A nanobody against the helical face of ribosomal protein uL22

A protein surface that mixes greasy side chains with charged and polar ones poses a double problem. A binder must cover the hydrophobic parts, yet any polar group it shields from water needs a new partner. The largely helical site considered here, on the large ribosomal subunit protein uL22 of Acholeplasma laidlawii, is such a surface.

The target sequence is: MEAKAIGKTIRIAPRKVRLVVDLIRGKNVKEAQAILMFTPRGASPVIAKVLDSAIANATHNLNLNPENLFVKEVWANESITMKRMLPRAKGSGHLIRKRTSHITVVVAERE

The starting nanobody is: QVQLVESGGGLVQPGRSLRLSCAASGYTGIIGYRAWYRQAPGKQRELVASIWSDGRTKYADSVKGRFTISRDNGKNTVYLQMNSLKPEDTAVYYCNVFIGLYWGQGTQVTVSS

Here is the predicted structure of the unmutated complex.
Amino acid sequence: MEAKAIGKTIRIAPRKVRLVVDLIRGKNVKEAQAILMFTPRGASPVIAKVLDSAIANATHNLNLNPENLFVKEVWANESITMKRMLPRAKGSGHLIRKRTSHITVVVAERE
Amino acid sequence: QVQLVESGGGLVQPGRSLRLSCAASGYTGIIGYRAWYRQAPGKQRELVASIWSDGRTKYADSVKGRFTISRDNGKNTVYLQMNSLKPEDTAVYYCNVFIGLYWGQGTQVTVSS
């Protein structure tokens, strides 16, 4: 049995998210929570929130034992790219692309 | 290391109320899972109430309608409001964060007529 949560349209580039999710893949949820707690990256709190949601879905919807859960899958997909124009840089606008991510966490019981 | 400081326990008569608090320090992010467990003499530790950062709560059947869990993220604190206390609620109450990862030292609640 497994449960999933998705953080949609997170305003952090997928490359930056991937640096952090790779640290928790395959870890028990206790260990994953500790890793995220002490990883000083902008993505860490957001990934922790998605992880919490996946664990809550497992415990509330499926009545799984949270002590037995591990991070089975976690990944970031590119979402929309927000486009901004900075005025007056040299008489014309300057385009800035702000990438966003969908973050998915899947937790499951071991064995 | 996350440190948890519990307070609010004591001796009260049946029908009275207590409010337990558990302040966390050593972590600056939002703690996702916060819970209260209790252990009565001769019994195993049991979940009393839990609260997730998204607001979802869970209560033991024996305390539904009488106990309320809440959290104040700005103070990094979780509360347990215990109303209509019964002698059966007598136990050491422990706060827990991160699903069994960190535990408080416990605070004694005694309900005695």

Residues are numbered sequentially along each chain, without an antibody numbering scheme. At the start, the binder's Tyr27 in CDR1 and Phe98 and Tyr102 in CDR3 gather around target Met37, while Ile99 and Leu101 extend the CDR3 contact surface. In CDR2, Trp52 and Arg56 lie along the target helix that carries Asp52 and His60.

All structures and outcomes described here come from computer prediction, and none from an experiment. Each variant makes one replacement in the current lead, the best design so far, and is compared with it.

The first variant, L101F, replaces a CDR3 leucine that rests against target Lys30 and Ala34. The modelled interaction gets weaker. No reliable binding pose emerges, so the explanation is tentative: a broad, rigid ring may fit this spot less well than leucine does.

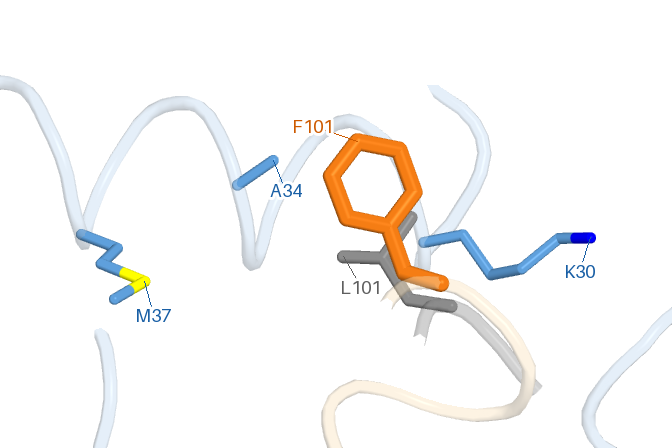
L101F beside target Lys30, Ala34 and Met37, with the old side chain in gray, the new one in orange and target residues in blue. In every panel, a dashed line is a polar contact in that particular model; a bond that most other predictions lack is treated as absent in the text.

L101R exchanges the same leucine, with its contacts to target Lys30 and Ala34, for arginine. This also weakens the modelled interaction and leaves the pose uncertain. A positive charge near Lys30 may be unfavorable, and the current lead keeps its leucine.

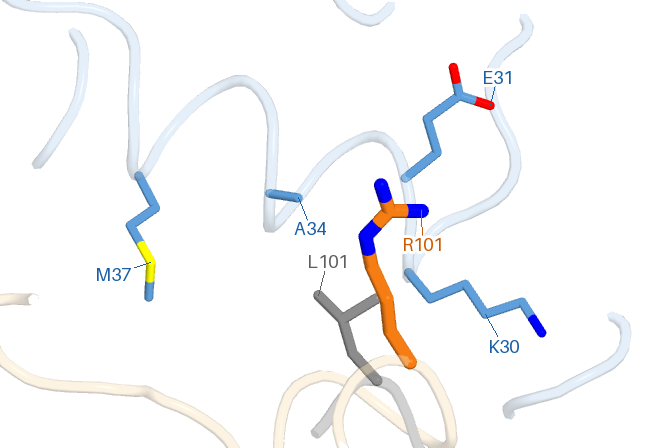
L101R with target Lys30, Glu31, Ala34 and Met37.

Next door in CDR3, G100N adds an amide side chain where glycine only grazes target Lys30. The modelled interaction is essentially unchanged. Asn100 makes a backbone hydrogen bond with Lys30 and both touches and hydrogen-bonds to target Glu67. These bonds may merely repay the cost of taking polar groups out of water, and the glycine stays.

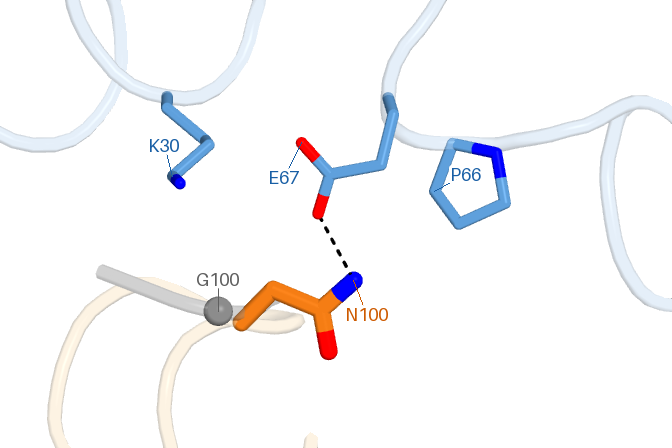
G100N with target Lys30, Pro66 and Glu67.

G26V alters a CDR1 glycine that has no consistent contact with the target. The predicted strength stays about level. Val26 makes no steady contact either. Elsewhere, binder Trp52 reaches target His60 and binder Ser53 hydrogen-bonds to target Asp52, while binder Leu101 loses target Ala34. The replacement is not kept.

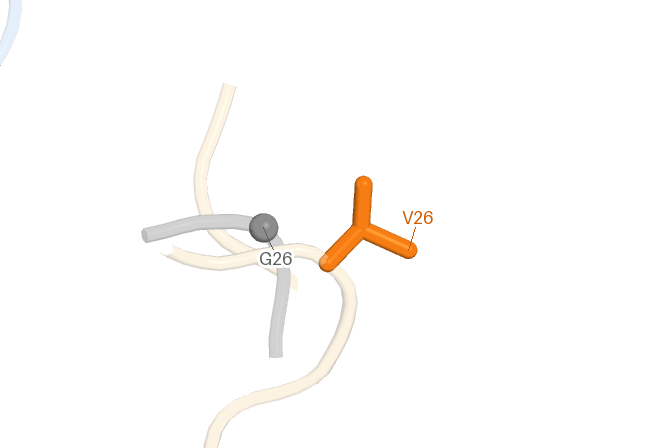
G26V, with no target residue near enough to be drawn.

In CDR2, W52R puts arginine in place of the tryptophan lying on target Asp52, Ile55 and Ala56. The modelled interaction becomes much weaker, with no dependable pose. Although arginine could in principle pair with the aspartate, it probably makes a poor cover for the hydrophobic isoleucine and alanine.

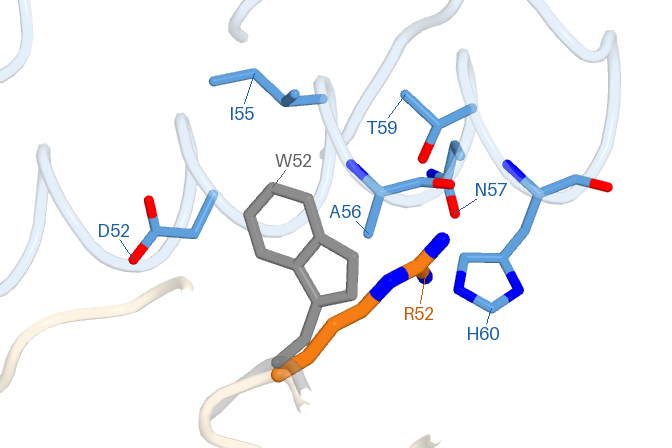
W52R laid onto the earlier design's pose, with target Asp52, Ile55, Ala56 and His60.

G100V places a branched hydrophobic residue at the glycine that brushes target Lys30. The result is a weaker modelled interaction, and the binder cannot be placed with confidence. Since asparagine is tolerated here, the difficulty may be valine's branching close to the backbone, which restricts the shapes a loop can take.

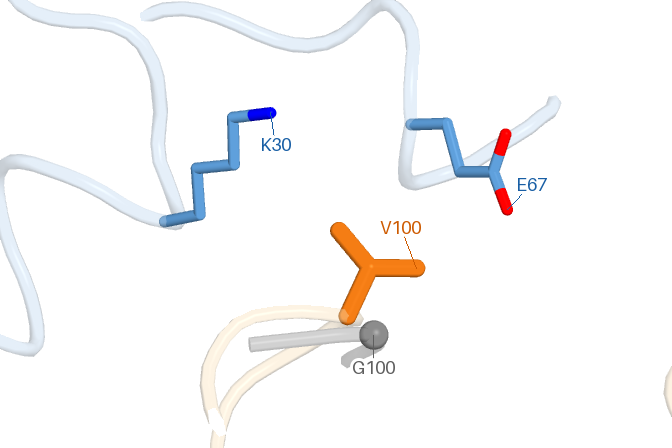
G100V with target Lys30 and Glu67.

F98Y adds a hydroxyl to the CDR3 ring that contacts target Gln33 and Met37. The modelled interaction neither gains nor loses appreciably. Tyr98 keeps the same partners, binder Tyr33 and Ser53 gain backbone hydrogen bonds with target Asp52, and binder Trp52 reaches target His60. The hydroxyl seems to be accommodated, but the added contacts bring no clear benefit, and the current lead is unchanged.

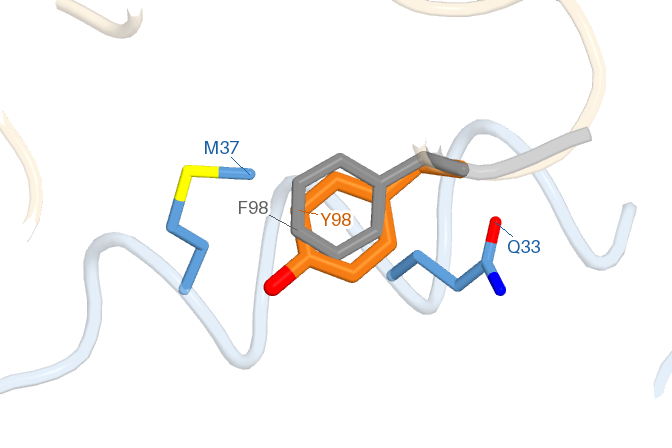
F98Y with target Gln33 and Met37.

R56F replaces the CDR2 arginine that lies against target Ala56 and His60 and hydrogen-bonds to Asn57. The modelled interaction weakens sharply, and no trustworthy pose is found. Phenylalanine has neither the flexibility nor the hydrogen-bonding tip of arginine, and either loss could matter.

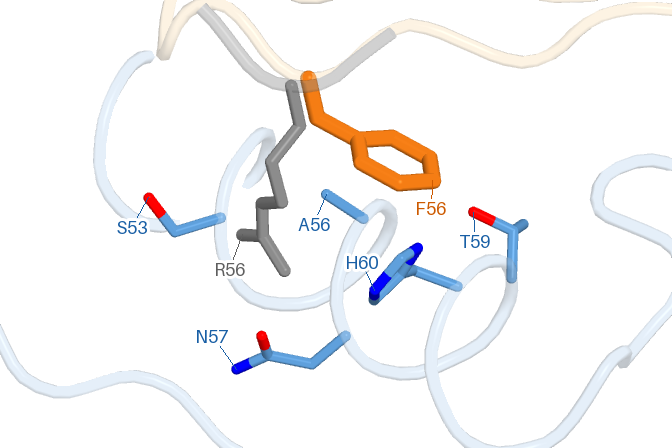
R56F with target Ala56, Asn57 and His60.

W52F substitutes a smaller aromatic ring for the tryptophan on target Asp52, Ile55 and Ala56. The modelled interaction gets stronger, and this variant becomes the current lead. Phe52 retains those contacts and adds target His60, while binder Tyr33 and Ser53 form hydrogen bonds with target Asp52. The smaller ring may let the binder settle better against the helix. Similar contacts appear in earlier variants without a gain, however, so they are unlikely to be the whole explanation.

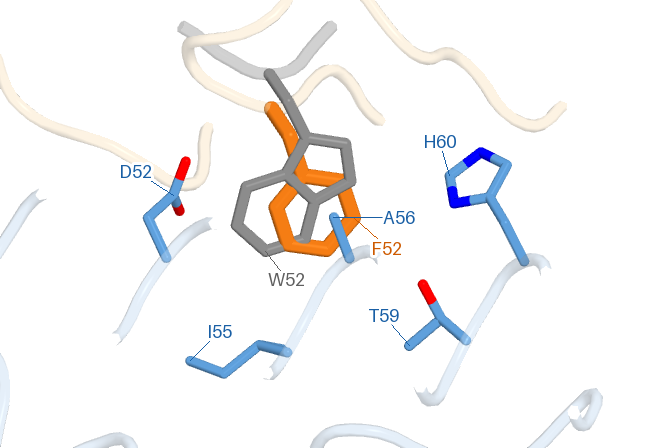
W52F with target Asp52, Ile55, Ala56 and His60.

F52L turns that phenylalanine, which spans target Asp52, Ile55, Ala56 and His60, into leucine. A much weaker modelled interaction follows, without a reliable pose. Hydrophobicity alone seems insufficient: taken together, the residues tried here suggest a need for a flat aromatic face.

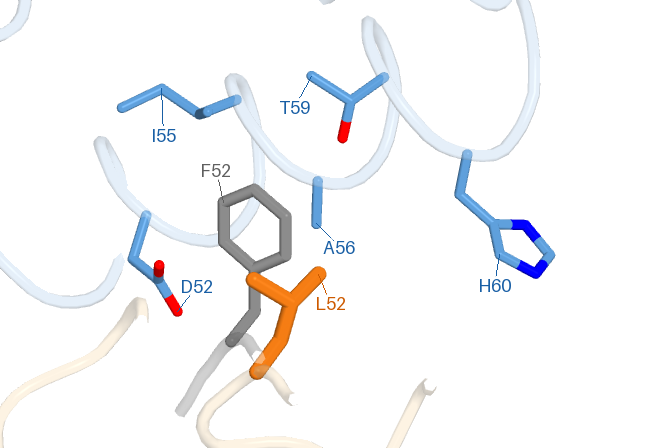
F52L with target Asp52, Ile55, Ala56 and His60.

F98G removes the CDR3 side chain that, in the current lead, touches target Gln33, Ala34 and Met37. The modelled interaction strengthens, and Gly98 is carried forward with Phe52. The glycine itself scarcely reaches Gln33, but binder Ile30 in CDR1 now nestles against target Leu36, Met37 and Pro45. A plausible reading is that the ring, despite its own contacts, keeps a neighboring loop from reaching a hydrophobic patch.

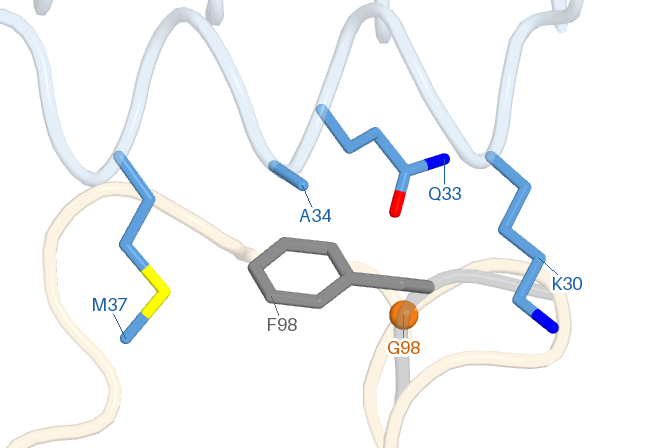
F98G with target Gln33, Ala34 and Met37.

G100D introduces a negative charge at the glycine that lightly touches target Lys30. The modelled interaction comes out weaker. Asp100 does form a salt bridge with Lys30, but binder Ile30 loses its hold on target Leu36, Met37 and Pro45. The ion pair is apparently worth less than the hydrophobic packing that disappears.

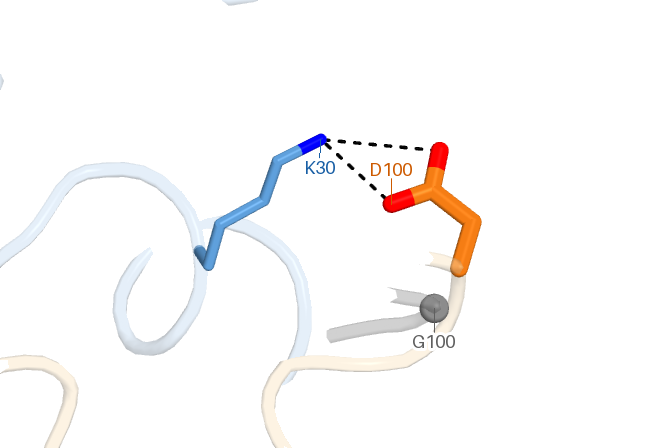
G100D with target Lys30, the old binder laid onto the new pose.

R56M puts a flexible, uncharged chain in place of the arginine that meets target Ala56, Asn57 and His60. The modelled interaction loses strength. Met56 still lies against Ala56 and His60, but the hydrogen bond to Asn57 is gone, and binder Phe52 no longer touches His60. Together with R56F, this suggests that arginine's polar tip contributes something that packing cannot supply.

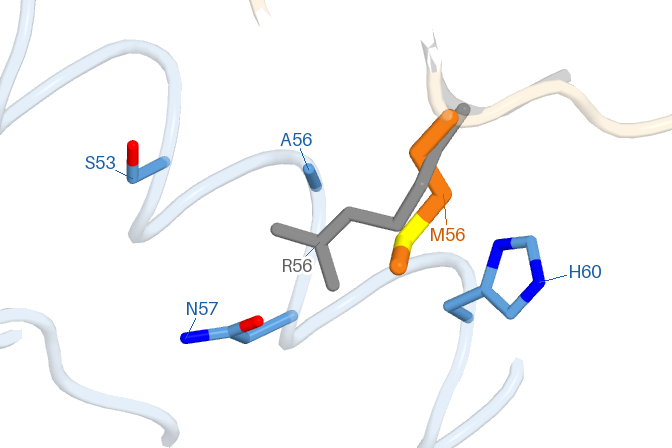
R56M with target Ala56, Asn57 and His60.

G98D places aspartate at the CDR3 glycine that just skims target Gln33. The modelled interaction is far weaker, and the pose is unresolved. Since much larger aromatic rings are tolerated here, size alone is an unlikely cause. Burying a charge near target Gln33 and Met37 may be the greater cost.

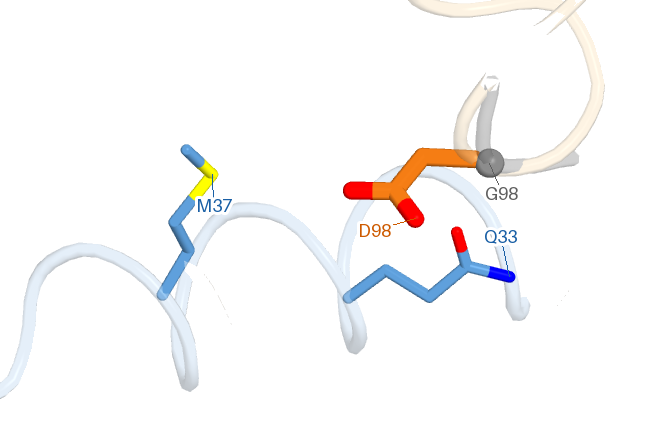
G98D laid onto the earlier design's pose, with target Gln33 and Met37.

G29K gives a lysine side chain to a CDR1 position with no lasting target contact. The modelled interaction grows stronger, so Lys29 joins Phe52 and Gly98 in the current lead. The lysine has no steady partner on the target either, and the contacts do not explain the gain. Replacing glycine might restrain the loop beside binder Ile30, but that is conjecture.

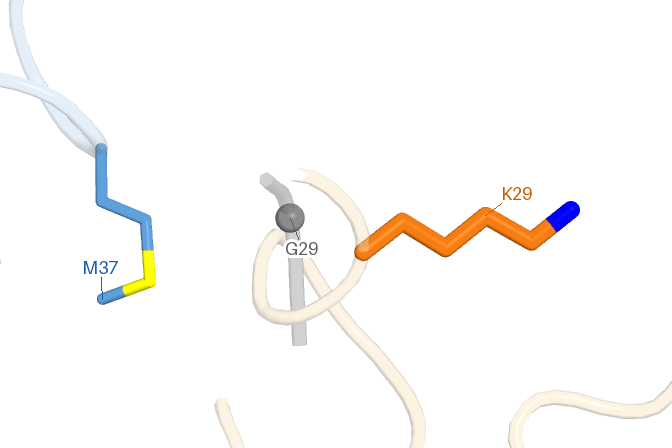
G29K with target Met37.

Y27P swaps the CDR1 tyrosine, now resting on target Met37 and Phe38, for proline. The modelled interaction holds roughly steady. Pro27 touches the same residues, which suggests that a small nonpolar ring can serve here about as well as an aromatic one. The current lead retains tyrosine.

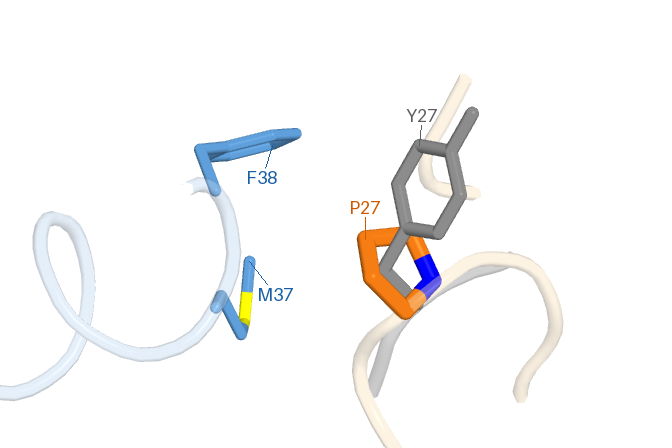
Y27P with target Met37 and Phe38.

I99Y enlarges a CDR3 isoleucine that sits among target Val29, Gln33, Ile55, Pro66 and Glu67 and makes a backbone hydrogen bond with Gln33. The modelled interaction weakens greatly. Tyr99 keeps most of the packing and hydrogen-bonds to target Asp52, but loses the Glu67 contact and the bond with Gln33. Binder Tyr33 also loses its bond to Asp52, and binder Leu101 its contact with Gln33. The long ring probably disturbs the fit of the residues around it.

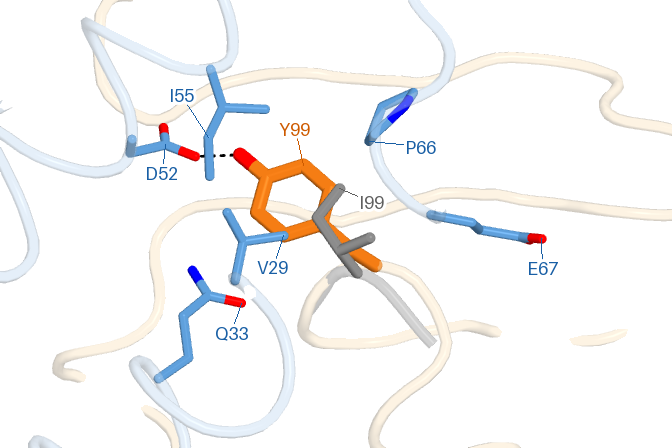
I99Y with target Val29, Gln33, Asp52, Ile55, Pro66 and Glu67.

I99N puts a polar residue of similar size in place of that isoleucine, amid target Val29, Gln33, Ile55, Pro66 and Glu67. Again the modelled interaction is much weaker. Asn99 touches only Pro66, probably because an amide is a poor match for the nonpolar side chains of this pocket.

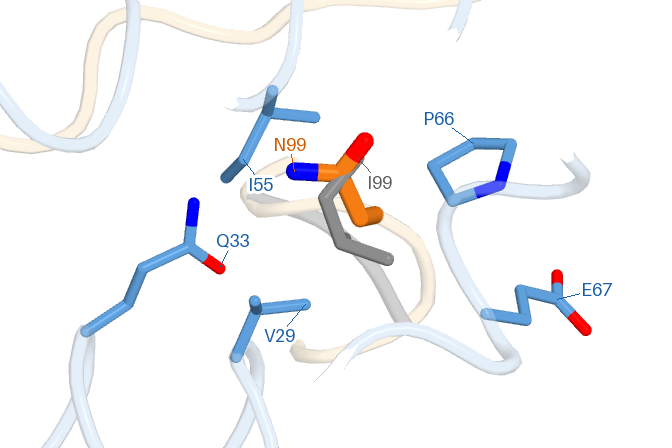
I99N with target Val29, Gln33, Ile55, Pro66 and Glu67.

The best design overall carries G29K, W52F and F98G. Its interface is predicted with confidence, and its modelled interaction is much stronger than that of the starting nanobody.

Its sequence is: QVQLVESGGGLVQPGRSLRLSCAASGYTKIIGYRAWYRQAPGKQRELVASIFSDGRTKYADSVKGRFTISRDNGKNTVYLQMNSLKPEDTAVYYCNVGIGLYWGQGTQVTVSS

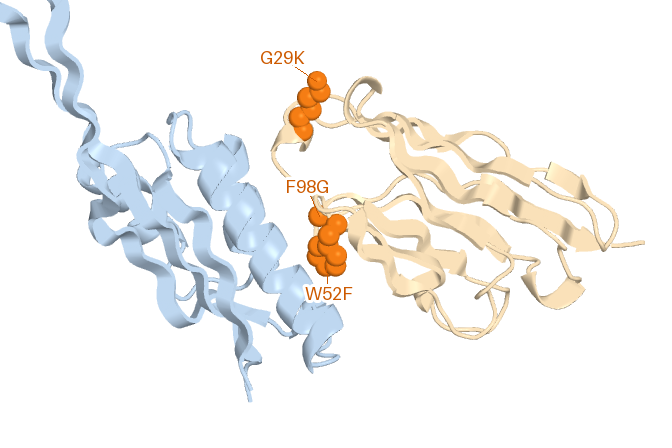
The whole final complex, with the target in pale blue, the binder in pale orange and the side chains that differ from the start as orange spheres.

Against this target, the predictions favor an interface carried by binder positions 52, 56 and 99. Position 52 does best with a compact aromatic ring over target Ile55 and Ala56: phenylalanine outperforms tryptophan, while leucine and arginine fare badly. Position 56 favors arginine, which both lies along the helix and hydrogen-bonds to target Asn57, over purely hydrophobic substitutes. Position 99 favors isoleucine among target Val29, Ile55 and Pro66, where a long aromatic or a small polar residue is costly. Around these, binder Tyr33 and Ser53 supply hydrogen bonds to target Asp52.

Near target Met37, the predictions favor glycine at binder position 98, apparently leaving room for binder Ile30 to pack, and leucine over phenylalanine or arginine at 101. Lysine at binder position 29 helps for reasons that remain unclear, and position 27 accepts either tyrosine or proline. Aspartate at 98 and valine or aspartate at 100 are best avoided. In these models, a new hydrogen bond or salt bridge is a poor trade when it disturbs the packing around it.